Reshaping a minibinder for a PqqD family protein

The starting design was a 93-residue helical minibinder that laid its first and third helices against the strands and loops of a PqqD family protein from Ornithinimicrobium cryptoxanthini. All structures and binding effects here were computed, and none was tested experimentally.

Target sequence: MTTRYQRPDHLGLIEMDGEADTWPSAYLAILPAGPIHTLDPTGYLIWCTAVDVGEETEVIAEVCVITGETAGHIGADVTAFLGELVRMGLLKAGPES

Starting binder: QKEDDEDKKIYQSVIRVALEIAYELEQGDESAEEAIDQLFEQAEEFVRKIKKTPENKKIIKLLKKILDKILKSAKKKTKKKKKKSKLKLKKQQ

Predicted structure:
């Protein structure tokens, strides 16, 4: 069973460029009063991928393509982090509605 | 110290306003331009008043990067808006 993800409503987001050829980090908050979160480059990559492809298995595959890792090596970690992003309110999770 | 904690609260407040402006720009909200002017005034005041410790100088650099990202985003949206307005004026004439 795989989870689908969507960008939450009222999300403030600012990308922060890193060093050359690195994935950016980001500041995020659910507006107007949610806590400010910081995602490092790996976390922001996973978040961007989740919003773009929307399906957990596809997120893992795309993160693997971008990072050069294998699903067997990082798949469980990616799934766990997606769960943390949902818990923080930075992703919406569930069946397609 | 206590004054340093207050500086962090002010910095976080500026980040929150910047996040609000980024959202407004993404939504095409016309009020974003006025909010940007207020953000720059708030940031200028913060920079003038803050102690210039090494840590605070890093915070100021980070703040300037955030403001630059906001300004670039606003200029891209303004260019697209002016292009659309020119097309409407041509049709009326």
């Amino acid at each position: 069973m795989t989870t689908r993800y969507q960008r939450p409503d009222h999300l403030g987001l600012i990308e922060m460029d890193g060093e050359a050829d690195t994935w950016p980090s980001a500041y995020l908050a659910i507006l107007p009063a949610g806590p400010i979160h910081t995602l490092d480059p790996t976390g922001y990559l996973i978040w961007c991928t989740a919003v773009d492809v929307g399906e957990e298995t596809e997120v893992i595959a795309e993160v693997c393509v971008i990072t050069g890792e294998t699903a067997g090596h990082i798949g469980a970690d990616v799934t766990a982090f997606l769960g943390e992003l949902v818990r923080m309110g930075l992703l919406k999770a569930g069946p397609e509605s | 110290q206590k004054e340093d904690d207050e500086d962090k609260k002010i910095y976080q407040s500026v980040i929150r306003v910047a996040l609000e402006i980024a959202y407004e720009l993404e939504q095409g909200d016309e009020s974003a331009e006025e909010a940007i002017d207020q953000l720059f005034e708030q940031a200028e005041e913060f920079v003038r008043k803050i102690k210039k410790t090494p840590e605070n100088k890093k915070i100021i650099k980070l703040l300037k990067k955030i403001l630059d990202k906001i300004l670039k985003s606003a200029k891209k949206k303004t260019k697209k808006k002016k292009k659309k307005s020119k097309l409407k004026l041509k049709k009326q004439q």

On the binder's first helix, Leu19 nestled among target residues Gly12, Leu13, Ile14, Tyr27, Leu28 and Ile36. Binder residues Ile15, Arg16, Glu20, Tyr23 and Glu26 extended that face, with Ile66 and Lys69 contributing from the third helix. Each design below made substitutions in the parent, meaning the best binder so far.

The first design combined Arg16Ser and Leu19Lys and was predicted to bind far more weakly. No reliable bound arrangement emerged. Burying a charge in leucine's greasy site was probably costly, as was removing the arginine that hydrogen-bonded to the target backbone at Pro32 and Gly34.

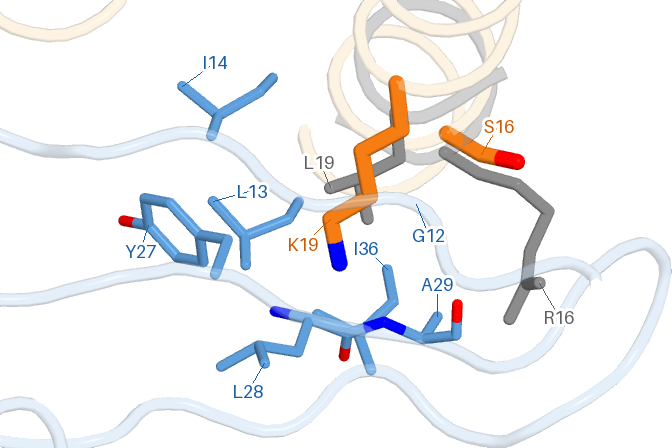
Leu19Lys and Arg16Ser overlaid on the parent's pose near target Ile14, Tyr27 and Ile36, with old side chains gray, new ones orange and target residues blue. In every panel, a dashed line is a polar contact in that particular model; the text goes by what most predictions agree on, which may be fewer bonds.

With Glu26Lys and Ile66Glu, the modelled interaction got weaker. A salt bridge to the target's Arg7 became a meeting of two positive charges, while glutamate at 66 gave up isoleucine's nonpolar contact with target Met16.

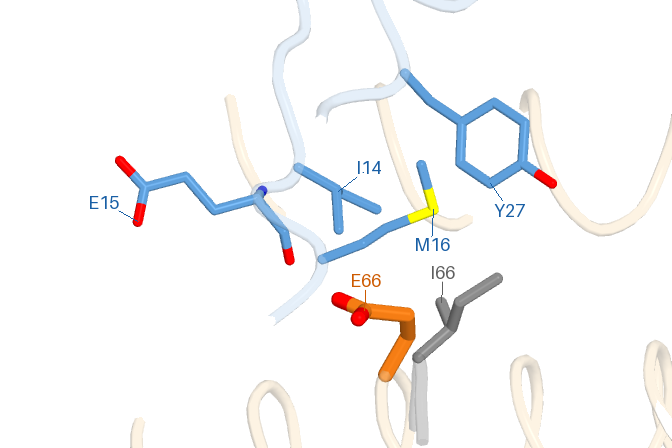
Ile66Glu beside target Ile14, Met16 and Tyr27.

Ala22Phe and Tyr23His were expected to reduce affinity. Phenylalanine reached the target's Ile14, and histidine still lay against target His10 and Leu31, but tyrosine's hydrogen bond to His10 disappeared. Either substitution could have been responsible.

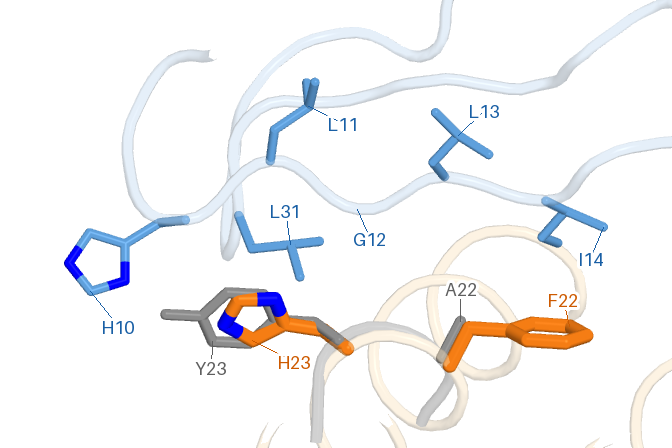
Tyr23His and Ala22Phe near target His10, Ile14 and Leu31.

A design carrying Ile66Val and Ile70Glu was predicted to bind more weakly. Valine lost contact with target Met16, glutamate found no stable partner, and the binder's Lys69 lost its salt bridge to target Asp17, suggesting a loosened third helix.

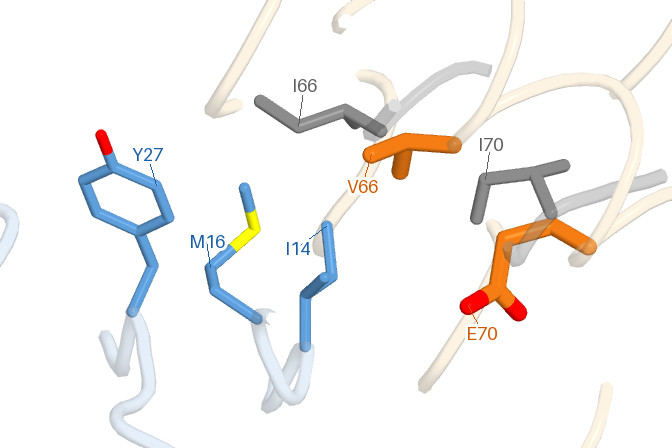
Ile66Val and Ile70Glu with target Ile14, Met16 and Tyr27.

Pairing Arg16Gln with Ile66Ala weakened the modelled interaction. Glutamine kept the backbone hydrogen bond to target Pro32 but let go of Gly34 and Ile36. The binder's Ala66 and Ile70 settled against target Ile14, while position 66 lost target Met16.

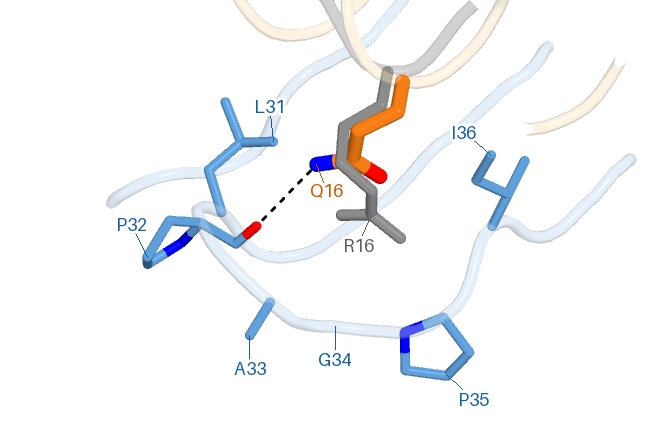
Arg16Gln beside target Pro32, Gly34 and Ile36.

Glu20Gln and Tyr23Leu left predicted affinity about the same, and the parent was retained. Both new residues still touched target Leu31. Leucine also covered target His10 without a hydrogen bond, suggesting that tyrosine's bond was dispensable.

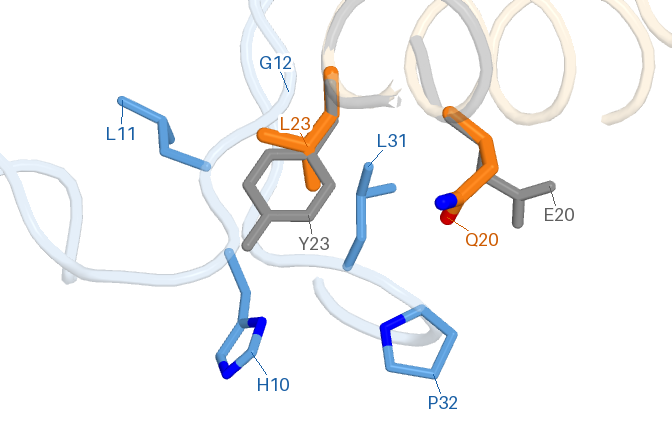
Tyr23Leu and Glu20Gln near target His10 and Leu31.

Next came Arg16Glu and Glu26Trp, which were expected to reduce affinity. Glutamate cannot donate hydrogen bonds as arginine does, and those to target Pro32 and Gly34 vanished. Tryptophan leaned on target Arg7 but could not replace the salt bridge.

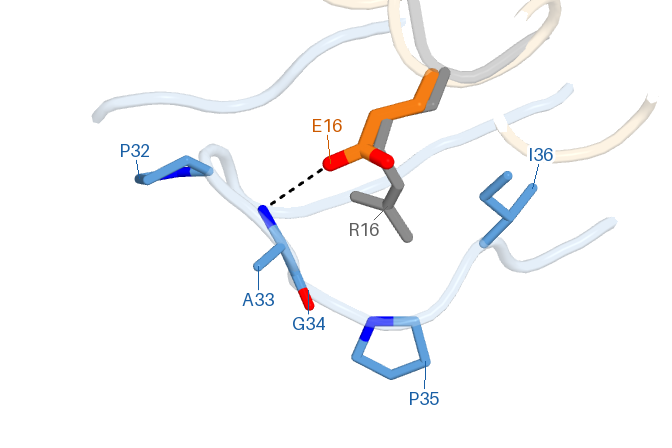
Arg16Glu by the target loop from Pro32 to Ile36.

The modelled interaction also got weaker with Tyr11Asn and Ala18Gly. Asparagine lost a glancing contact with target Tyr27, while position 18 still only brushed target Ile14. These small differences explained little, though flexible glycine may have destabilized the helix.

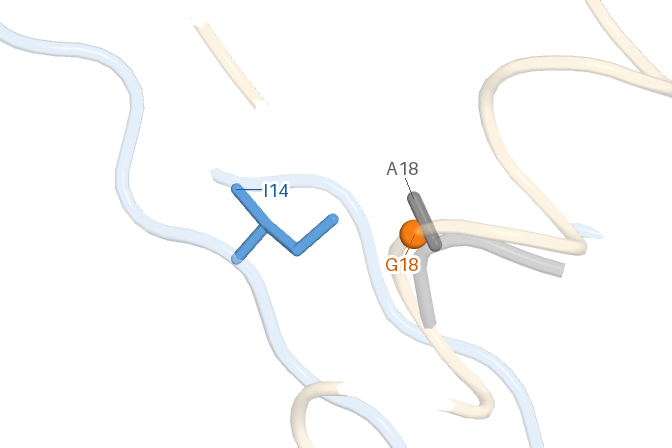
Ala18Gly next to target Ile14.

Ala18Met and Lys69His gave a design predicted to bind more weakly. Methionine gained little against target Ile14, and the shorter, mostly neutral histidine lost both the contact with target Glu15 and the salt bridge to Asp17. New contacts elsewhere, with target Ala33 and Ile36, apparently did not compensate.

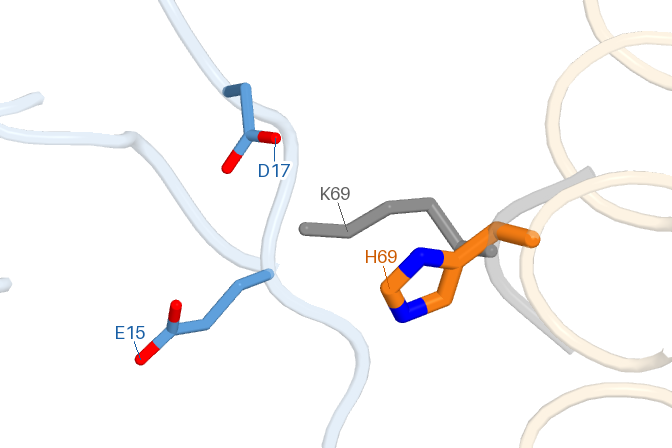
Lys69His near target Glu15 and Asp17.

Leu62Lys and Lys65Gln were expected to enhance affinity, and this design became the parent. Both old residues had merely grazed target Met16, whereas both new ones rested against it, lysine presumably using its hydrocarbon stem. Glutamine also contacted target Asp17 and hydrogen-bonded to its backbone.

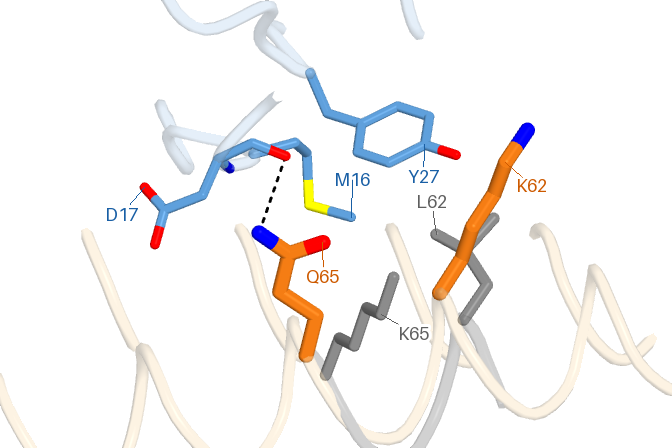
Lys65Gln and Leu62Lys with target Met16, Asp17 and Tyr27.

Predicted binding was essentially unchanged by Lys9Ala and Lys83Ser, which were not kept. Neither position engaged the target consistently, before or after.

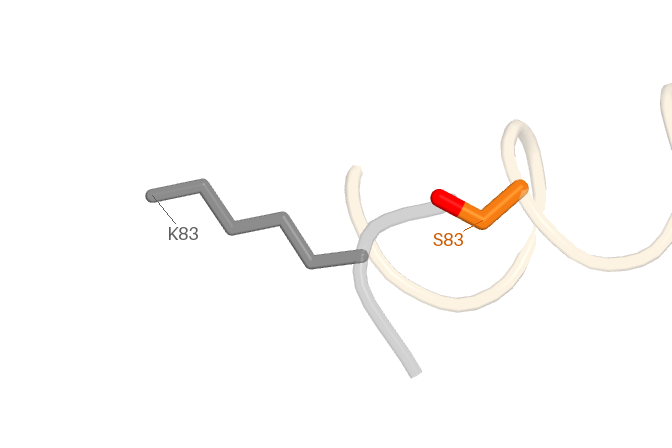
Lys83Ser with the parent overlaid on the new pose and no target residue close enough to draw.

Glu26Asp together with Gln65Arg weakened the modelled interaction. Aspartate kept the negative charge but lost the salt bridge to target Arg7, probably for lack of reach. Arginine preserved the backbone hydrogen bond to target Asp17 but fitted less closely against that residue, and the binder's Lys62 slipped off target Met16.

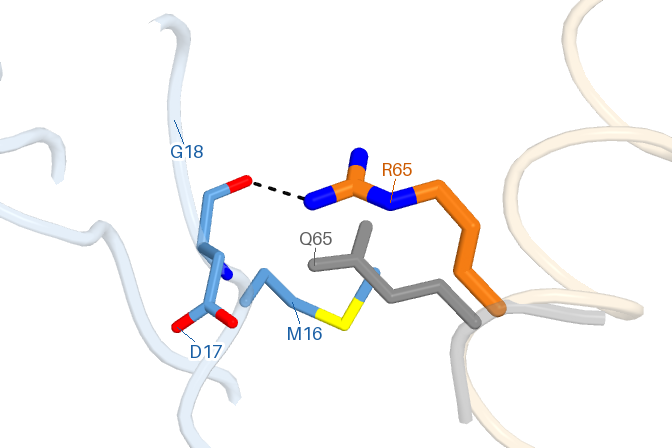
Gln65Arg beside target Met16, Asp17 and Gly18.

With Arg16Met and Ala22Val, expected affinity stayed about level, so the parent remained. Methionine traded arginine's backbone hydrogen bonds for contact with target Ala29 while keeping Ile36, and valine reached target Ile14. Nonpolar gains may have balanced the polar losses.

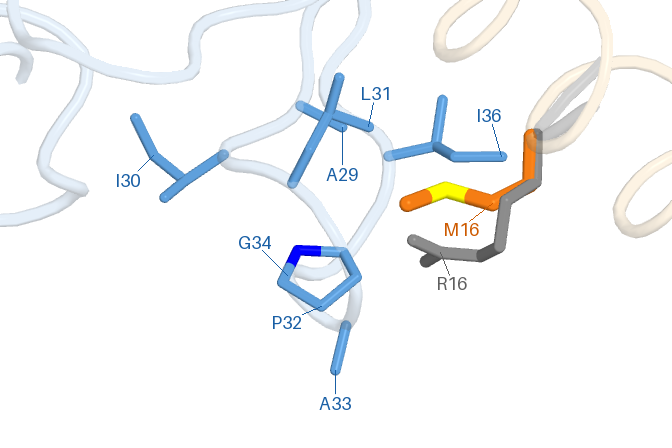
Arg16Met among target Ala29, Pro32 and Ile36.

The design with Ile15Gln and Leu19Asp was predicted to bind far more weakly and could not be placed reliably on the target. Both original side chains had covered target Tyr27 and Ile36. As with lysine earlier, a charge at position 19 probably suited this hydrophobic patch poorly, although neither charge was tried alone.

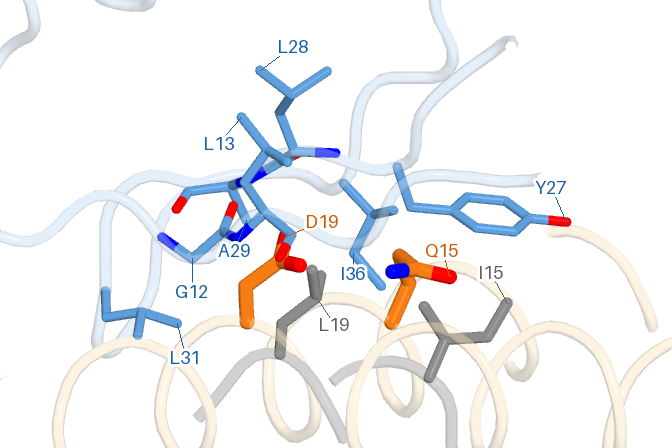
Leu19Asp and Ile15Gln overlaid on the parent's pose near target Leu13, Tyr27 and Ile36.

Ile66Val and Leu71Val strengthened the modelled interaction and were carried forward. Val66 kept this parent's contacts with target Ile14, Met16 and Tyr27, and position 71 stayed off the interface. The binder's Arg16 and Ala22 gained contacts with target Ala33 and Ile14, respectively, suggesting a subtle resettling. The earlier setback with Ile66Val may therefore have reflected Ile70Glu or the different parent.

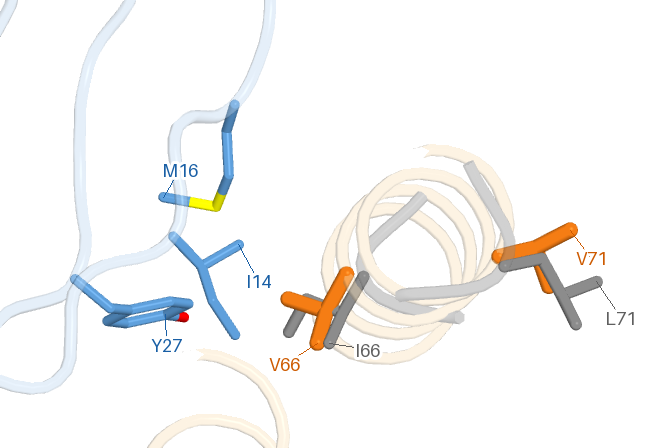
Ile66Val and Leu71Val with target Ile14, Met16 and Tyr27.

Val66Tyr and Lys69Tyr were expected to reduce affinity sharply. The binder shifted, its salt bridge to target Asp17 disappeared, and its positions 22, 66 and 69 all lost their hold on target Ile14. Tyr66 still met target Met16 and Tyr27, but the rings may have been too bulky for the original fit.

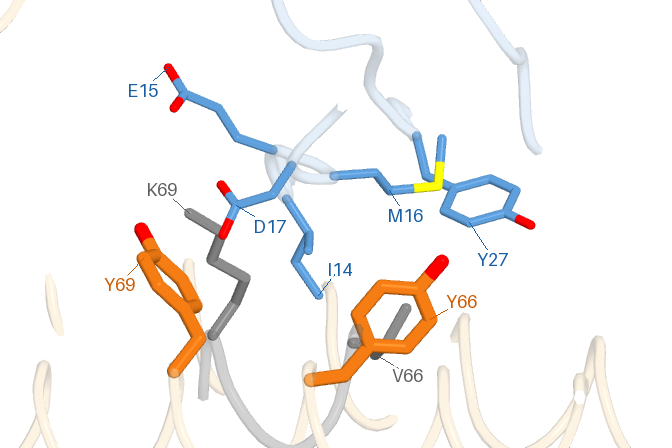
Lys69Tyr and Val66Tyr near target Ile14, Met16, Asp17 and Tyr27.

A design combining Lys8Glu, Arg16Met, Glu20Thr and Ser73Ala was predicted to bind more tightly and became the parent. In place of arginine's hydrogen bonds, methionine spread across the nonpolar target residues Ala29, Leu31, Pro32, Ala33 and Ile36. Threonine loosened contact with target Leu31, and positions 8 and 73 had no lasting partners there. Methionine's broader coverage plausibly helped, but its earlier pairing had been neutral, so it could not take sole credit.

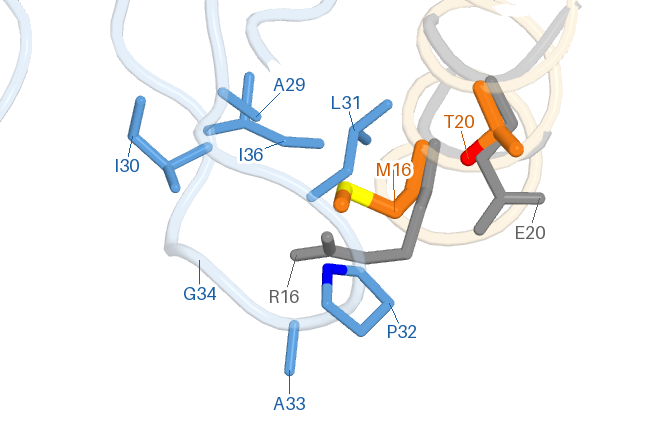
Arg16Met and Glu20Thr beside target Ala29, Leu31, Pro32 and Ile36.

After Ala18Ser and Ile50Ala, the modelled interaction got weaker. The contacts offered no explanation: position 18 still skimmed target Ile14, and position 50, in a binder loop, remained outside the interface.

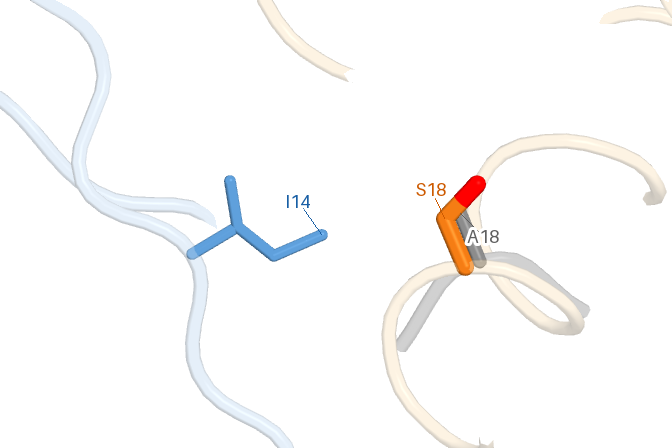
Ala18Ser next to target Ile14.

Lys62Ile and Gln65Leu were expected to reduce affinity. Position 62 moved from target Met16 to Tyr27. Leucine stayed on target Met16, but its side chain could not hydrogen-bond to the Asp17 backbone, a loss that may have outweighed new contact between binder Ile70 and target Ile14.

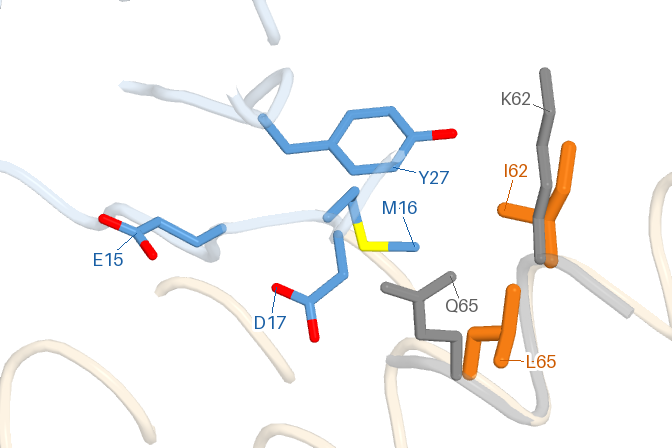
Gln65Leu and Lys62Ile with target Met16, Asp17 and Tyr27.

The best design overall carried Lys8Glu, Arg16Met, Glu20Thr, Leu62Lys, Lys65Gln, Ile66Val, Leu71Val and Ser73Ala. It was predicted to bind far more tightly than the start, with a confidently modelled interface.

Its sequence: QKEDDEDEKIYQSVIMVALTIAYELEQGDESAEEAIDQLFEQAEEFVRKIKKTPENKKIIKKLKQVLDKIVKAAKKKTKKKKKKSKLKLKKQQ

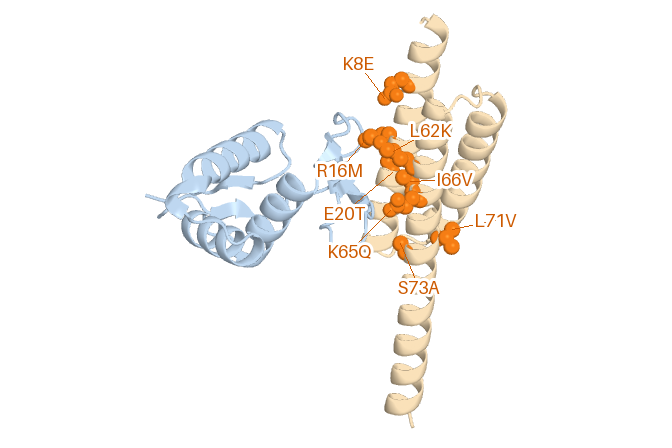
The whole final complex, with the target pale blue, the binder pale orange and side chains that differ from the start as orange spheres.

For this target, the predictions favored a hydrophobic center on the binder's first helix: Leu19 against the strands, Ile15 over target Tyr27 and Ile36, and methionine at 16 along the target's Pro32 loop, where arginine also served. Binder position 23 accepted tyrosine or leucine over target His10 and Leu31. On the third helix, they favored a compact aliphatic residue at 66, with Lys62 and Gln65 covering target Met16.

Polar contacts belonged at the edges, with binder Glu26 reaching target Arg7, and binder Gln65 and Lys69 holding target Asp17. Although substitutions were never tried singly, the predictions argued against charges in the hydrophobic center, large rings at 66 and 69, and any replacement that gave up either salt bridge.